Side-chain swaps in a minibinder against an Encephalitozoon cuniculi peroxidase

The target was a probable phospholipid hydroperoxide glutathione peroxidase from Encephalitozoon cuniculi. Its site consisted mostly of loops, which presented aromatic and aliphatic side chains alongside basic residues and exposed backbone.

Target sequence: MERGMESEAFYGLSARGWDGSEVSLGSFRGCVIMIANVASSCKFAESNYKSFAGLLDKFYRKGLRILLFPCNQYLGQESRPIEEIRGEVSKKYSDRFVVFDKVDVFGKGAHPVFRHLVNTKNGKGRLGNFIKWNFTKFLVDRKGCVVKRFGPSDIVKEDDENLLRSIEDGENGMQNS

Starting binder, a helical design of 72 residues: GISVASLMRIIYKYIKEQKEDEDYRGYMNFLEEMANEVANSGESDEVKREKLRRALEMLIYSNKVRLELLAQ

In silico complex, binder last:
Amino acid sequence: MERGMESEAFYGLSARGWDGSEVSLGSFRGCVIMIANVASSCKFAESNYKSFAGLLDKFYRKGLRILLFPCNQYLGQESRPIEEIRGEVSKKYSDRFVVFDKVDVFGKGAHPVFRHLVNTKNGKGRLGNFIKWNFTKFLVDRKGCVVKRFGPSDIVKEDDENLLRSIEDGENGMQNS
Amino acid sequence: GISVASLMRIIYKYIKEQKEDEDYRGYMNFLEEMANEVANSGESDEVKREKLRRALEMLIYSNKVRLELLAQ
Repeated sequence: MERGMESEAFYGLSARGWDGSEVSLGSFRGCVIMIANVASSCKFAESNYKSFAGLLDKFYRKGLRILLFPCNQYLGQESRPIEEIRGEVSKKYSDRFVVFDKVDVFGKGAHPVFRHLVNTKNGKGRLGNFIKWNFTKFLVDRKGCVVKRFGPSDIVKEDDENLLRSIEDGENGMQNS
Repeated sequence: GISVASLMRIIYKYIKEQKEDEDYRGYMNFLEEMANEVANSGESDEVKREKLRRALEMLIYSNKVRLELLAQ
């Protein structure tokens, strides 16, 4: 898929927010985006959410947004009502998350956002492209193209090369001298 | 319905089949560990069965994808 087609496909997607509103991914044009399917009872939850909060502390003002899609498909580890999920992650980790209503991420009912992400050049997975567990992460650059897929136990660090490059590219291009 | 023990036997069958492929051993070991933790938990049988049905769905889907990739 050409970068221009991938970009327009990505920004043409939408998903239901935690509050029932329809959220266009096009509203994030120019942002660096990290998208994750999440589940609070997962053994990877605390380490990933703490990492996400730290990344937002450092990069939010530089255009980083983190989009959380609660998903109950992996051992039913996110069965709570969406309002409790949103309230807990906001209070415990960061109030800067963009939280969506619960979705499926693999199989027949997979949400179009995740169907898109896993079929991008850099969003493909090992052992088939489908999402294999909670806390699979996709880093999307300022032009809406996936640059990296991270597995459940891969903690995205503040000095990650793909993250830094994505942040810096748009930052330089947005500066007028 | 189906007992926890019966669900685990089916789960182990799918895990064993996929472990024959060296590339799948790590993922199957992880799923086996997760299923064992559910089966050995203090949760009710109803909660265990629901969680294990979800694990089985993943294993069936993973096996379908594996067979499709082998057919290529």

All structures and binding effects described here were computed, and none was measured. Binder helix 2 lay against target Phe44, Leu127 and Trp133 and formed salt bridges with target Lys43, while helix 3 covered target Tyr74, Leu75, Phe106 and Phe130. Each round altered the template, the best design up to that point, and was compared with it.

Under Y61R, in round 1, predicted affinity dropped sharply. On binder helix 3, Tyr61 had rested against target Phe106, Gly107 and Phe130, whereas arginine reached only Phe130. A flexible, charged chain was probably a poor substitute for a ring on this aromatic patch.

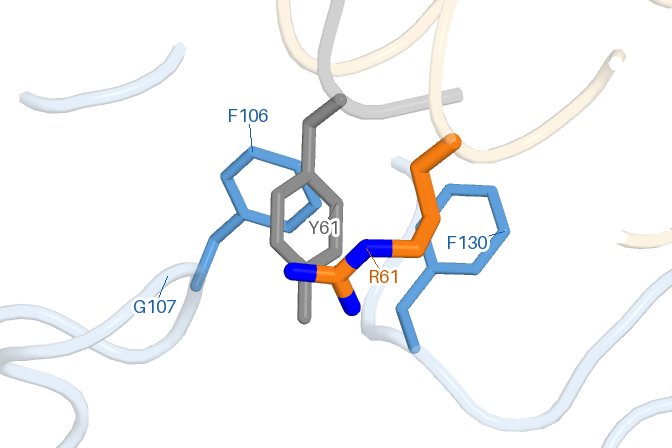
Y61R near target Phe106, Gly107 and Phe130, with the old side chain gray, the new one orange and target residues blue. These views use one predicted model apiece and draw its polar contacts as dashes; only those that persist from model to model count as bonds in the text.

With M34D+M58Y+Y61L+L69N introduced in round 2, modelled affinity fell steeply. Binder Met34 and Met58 had both touched target Trp133, but the variant could not be placed reliably. Crowding at position 58 or loss of the binder's Tyr61 ring may have contributed.

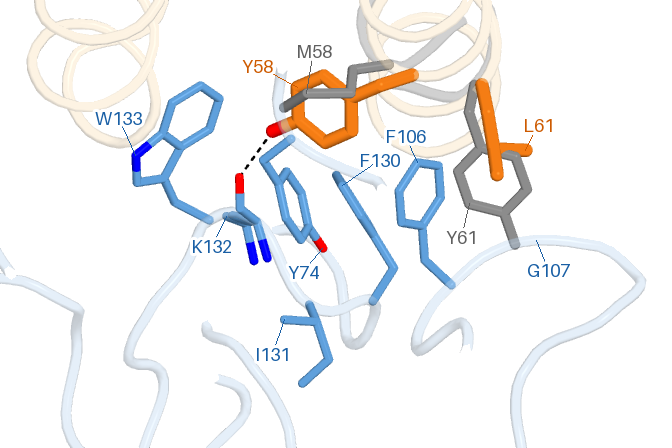
M58Y and Y61L near target Tyr74, Phe106, Phe130 and Trp133.

Taken alone, D23E in round 3 was expected to bind about as tightly as the template. This helix 2 position kept its hydrogen bond to target Arg126, made through the binder backbone and so presumably indifferent to side-chain length.

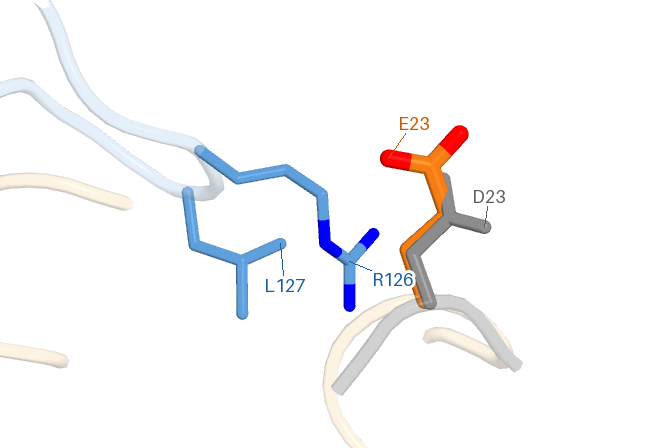
D23E beside target Arg126 and Leu127.

The D23Q+Y27V+K51M+S62V variant of round 4 was predicted to engage the target far less strongly than the template did. Binder Tyr27, on helix 2, had touched target Leu127 and Lys132 and hydrogen-bonded to the Lys132 backbone. A valine side chain cannot make that bond, although without a dependable pose the cause remained open.

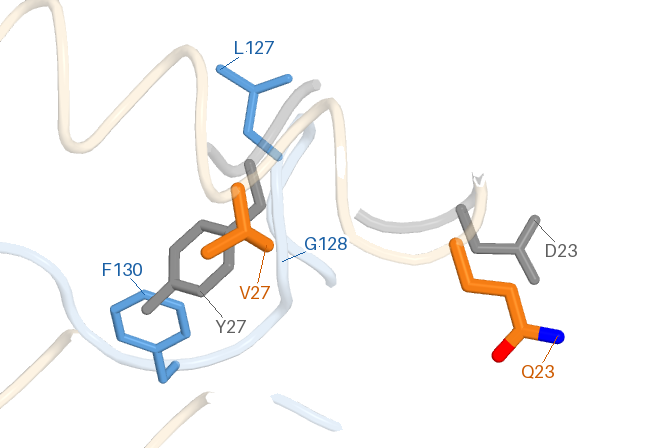
Y27V and D23Q near target Leu127, Gly128 and Phe130, with the old binder laid onto the new pose.

Under D23L+Y27D+E33Q+Y61E, in round 5, computed affinity went far down, and the binding geometry was uncertain. Acids replaced binder Tyr27 and Tyr61, which plausibly made it costly to cover the nonpolar target residues Leu127, Phe106 and Phe130.

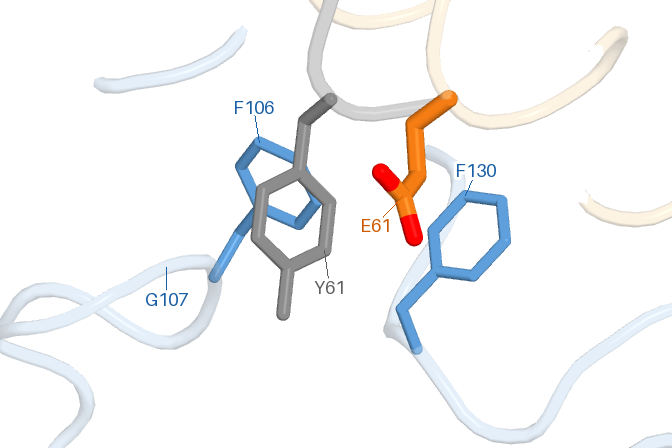
Y61E near target Phe106, Gly107 and Phe130.

With Y24F+Y27Q+R54H+M58I introduced in round 6, predicted affinity fell heavily. Binder Arg54 had bonded to the backbone of target Asn72, and binder Met58 had nestled among target Tyr74, Phe106 and Trp133. No trustworthy complex emerged, and these swaps could not be separated from the loss of binder Tyr27.

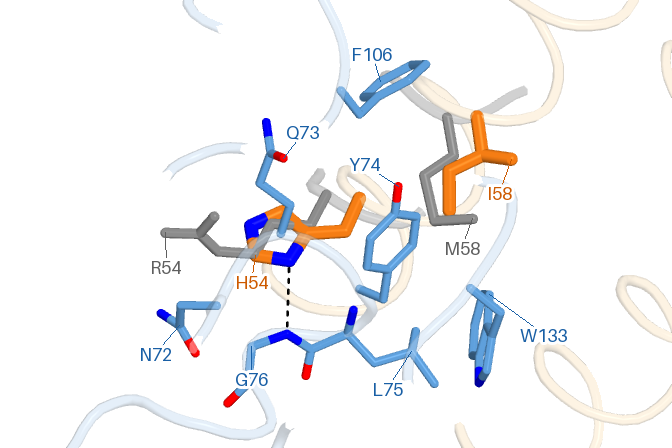
R54H and M58I near target Asn72, Tyr74, Leu75, Phe106 and Trp133.

On its own, V65M in round 7 was expected to bind less tightly than the template. Both side chains met target Phe130 from helix 3, but the distant salt bridge from binder Glu33 to target Lys43 disappeared. The longer methionine may have shifted how the binder sat.

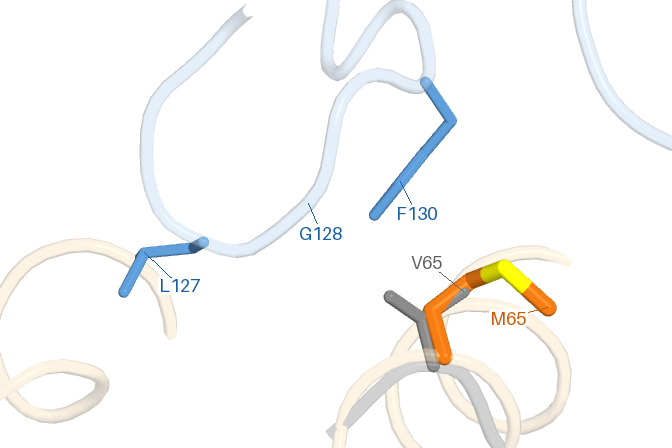
V65M beside target Leu127, Gly128 and Phe130.

The Y24W variant of round 8 engaged the target slightly more strongly in the prediction and became the template. Tyrosine on helix 2 had reached only target Leu127, while the larger indole also met Phe130, perhaps burying more nonpolar surface. Binder Leu69 replaced binder Tyr27 against target Leu127.

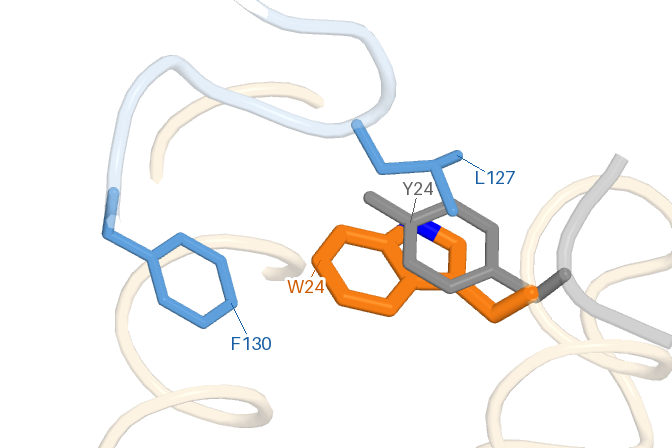
Y24W beside target Leu127 and Phe130.

Under S6E+E22P+M34E+R54K, in round 9, predicted affinity went up, and all four swaps were carried forward. Binder Met34, on helix 2, had lain against target Lys43, Leu75 and Trp133. Glutamate kept the Trp133 contact, formed a salt bridge with Lys43 and hydrogen-bonded to target Gln77. Binder position 54 stayed against target Asn72 and exchanged Leu75 for Gly76, while positions 6 and 22 made no lasting contact. The new polar pairing was a plausible cause, but no variant isolated it.

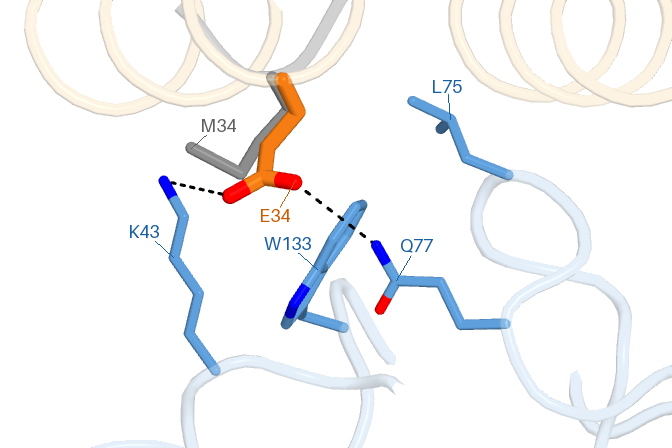
M34E among target Lys43, Leu75, Gln77 and Trp133.

With W24V+Y27D+F30Y+E33N introduced in round 10, modelled affinity fell sharply, leaving no reliable pose. The swaps stripped the rings from binder positions 24 and 27 and added a hydroxyl to binder Phe30, which had contacted target Phe44 and Trp133. Together they probably disrupted the nonpolar face of helix 2.

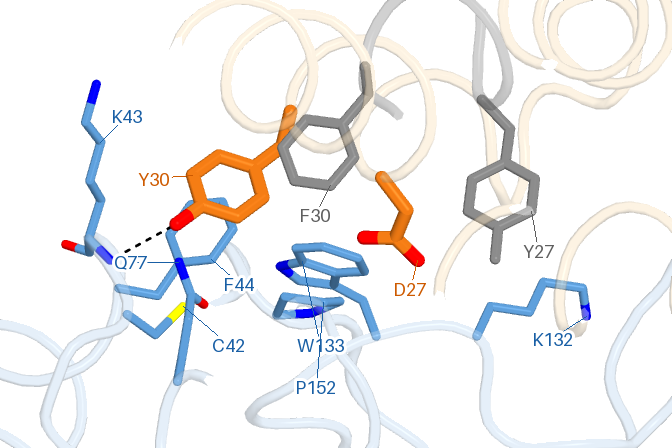
F30Y and Y27D near target Lys43, Phe44, Lys132 and Trp133.

Taken alone, L31Y in round 11 was predicted to bind about as tightly as the template. The new helix 2 tyrosine retained leucine's contact with target Trp133 and bonded to the backbone of target Lys132. Binder Tyr27 lost its own bond to that backbone, suggesting an even trade.

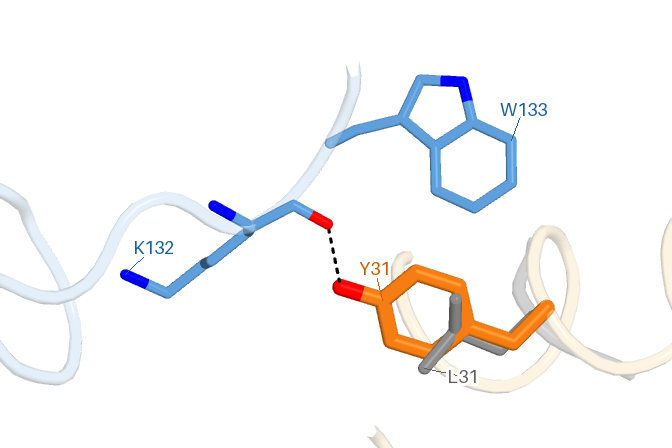
L31Y beside target Lys132 and Trp133.

The M58Q variant of round 12 was modelled as engaging the target about as strongly as the template did. Glutamine kept methionine's contacts with target Tyr74, Phe106 and Trp133 and added a hydrogen bond to the Lys132 backbone. The cost of burying an amide, or the lost bond from binder Glu34 to target Gln77, may have offset it.

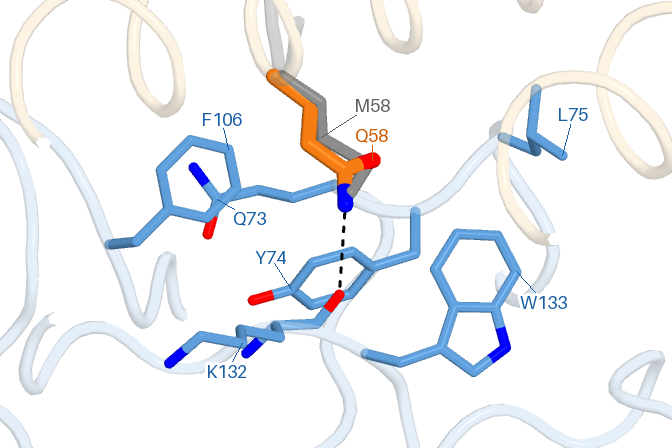
M58Q among target Tyr74, Phe106, Lys132 and Trp133.

Under W24Y+K54N+Y61L+L69Y, in round 13, computed affinity dropped steeply. Binder position 24 lost target Phe130, position 61 lost target Phe106 and Gly107, and position 69 lost target Leu127. Binder position 54 moved from target Asn72 and Gly76 to Gln73. Thinner nonpolar coverage seemed the likeliest cause, consistent with round 1.

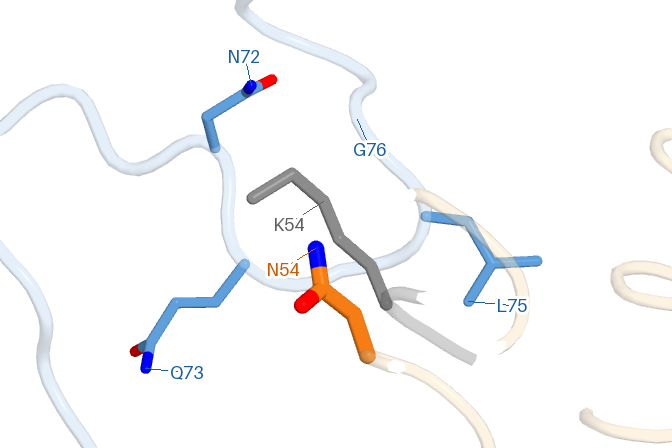
K54N near target Asn72, Gln73, Leu75 and Gly76.

With M58L introduced in round 14, predicted affinity rose slightly, and the variant became the template. Leucine touched the same target residues, Tyr74, Phe106 and Trp133, so the contacts did not explain the gain. Being less flexible than methionine, it may have given up less freedom on binding.

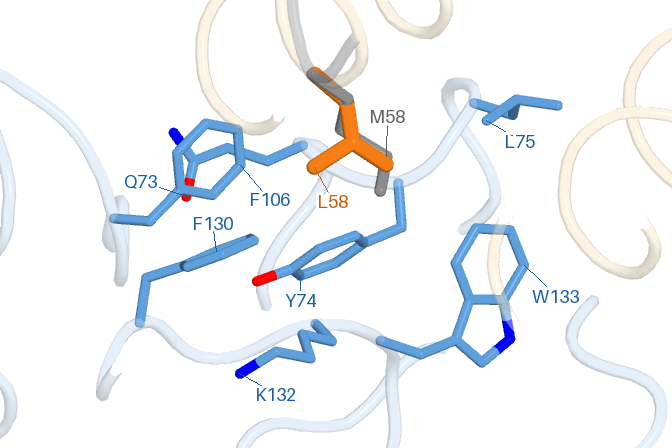
M58L among target Tyr74, Phe106 and Trp133.

By itself, N63Q in round 15 was expected to bind about as tightly as the template. Neither amide made a persistent target contact from this helix 3 position, which probably explained the lack of effect.

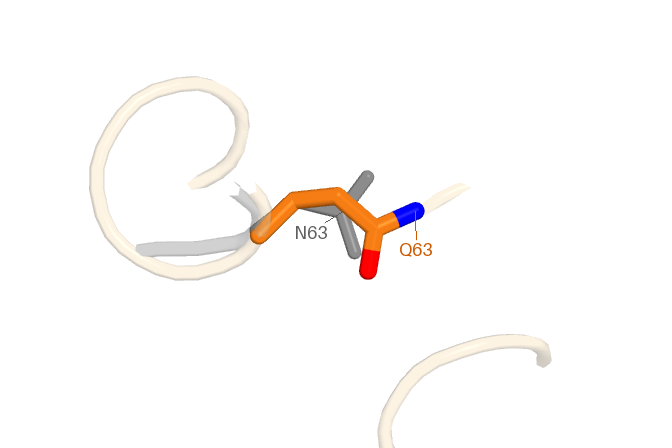
N63Q, with no target residue near enough to be drawn.

The K54S variant of round 16 was predicted to engage the target about as strongly as the template did. Lysine had leaned on target Asn72 and Gln73, whereas serine touched target Leu75 and bonded to the Gln73 and Leu75 backbone. Target Lys43 switched its salt bridge from binder Glu37 to Glu33. The rearrangements apparently balanced out.

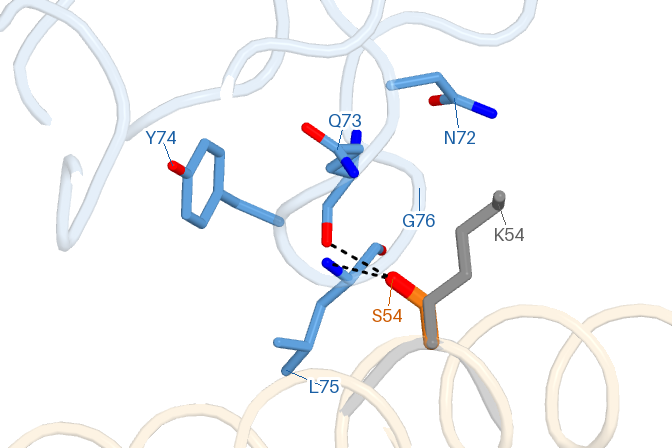
K54S beside the target loop from Asn72 to Gly76.

Under Y27A+A35F+K51L+K54T, in round 17, modelled affinity went far down. Alanine lost the hold that binder Tyr27 had on target Lys132, binder Thr54 only grazed target Gln73, and binder Trp24 left target Phe130. Binder Phe35 and Leu51 both met target Leu75, but this apparently did not compensate.

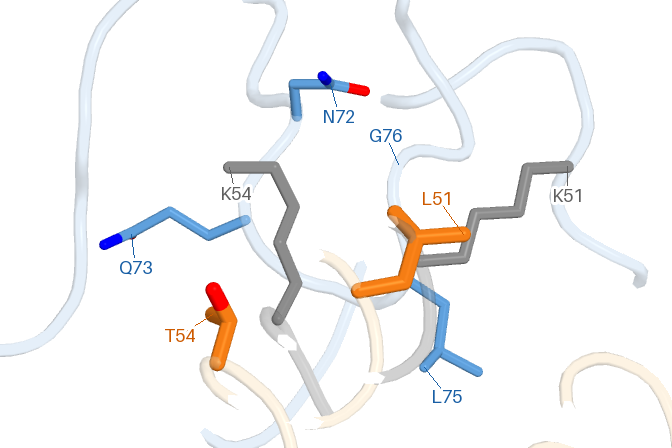
K51L and K54T near target Asn72, Gln73, Leu75 and Gly76.

With W24Y introduced in round 18, predicted affinity held about steady, and the template was retained. Tyrosine kept target Leu127 but lost Phe130, and binder Tyr27 replaced binder Leu69 against Leu127. This reversal of round 8 suggested that any advantage of tryptophan was small or depended on the other residues.

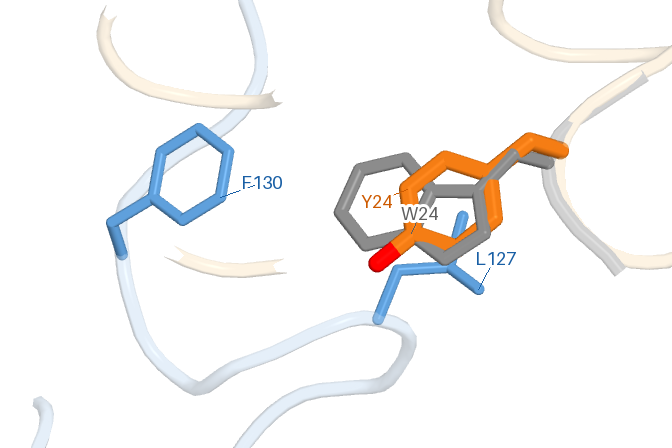
W24Y beside target Leu127 and Phe130.

The best design of the series carried S6E+E22P+Y24W+M34E+R54K+M58L. Its interface was modelled with confidence, and it was predicted to bind far more strongly than the starting design.

Final sequence: GISVAELMRIIYKYIKEQKEDPDWRGYMNFLEEEANEVANSGESDEVKREKLRKALELLIYSNKVRLELLAQ

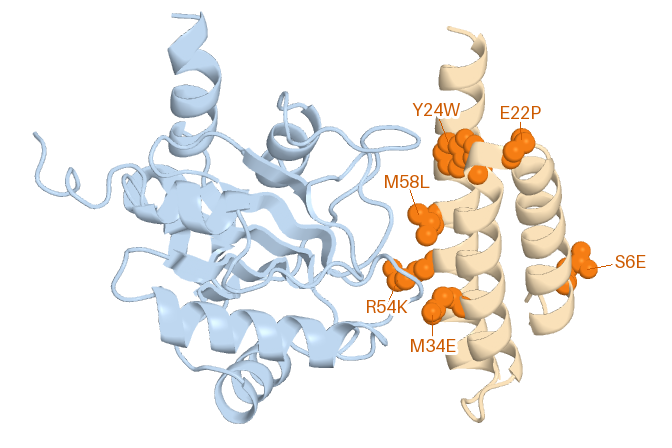
The final complex, with the target pale blue, the binder pale orange and side chains that differ from the start as orange spheres.

Overall, the predictions favored a binder that covered the target's nonpolar loops with aromatic rings. Binder Tyr61, against target Phe106, Gly107 and Phe130, had the clearest support. Binder Tyr27, bonded to the backbone of target Lys132, also appeared important, since every variant lacking it fared far worse, though always with other swaps. Tryptophan or tyrosine suited binder position 24, and binder Phe30 and Leu31 completed the cover of target Trp133.

On helix 3, the predictions narrowly favored leucine at position 58, among the target's aromatic rings, and preferred valine to methionine at position 65. On helix 2, they were consistent with glutamates at positions 34 and 37 facing target Lys43. Binder positions 23, 54 and 63 tolerated the polar swaps tested singly, and new hydrogen bonds from positions 31, 54 or 58 brought no predicted gain. The changes to avoid were those that removed the interface rings, especially by putting small or charged side chains at binder positions 27 and 61.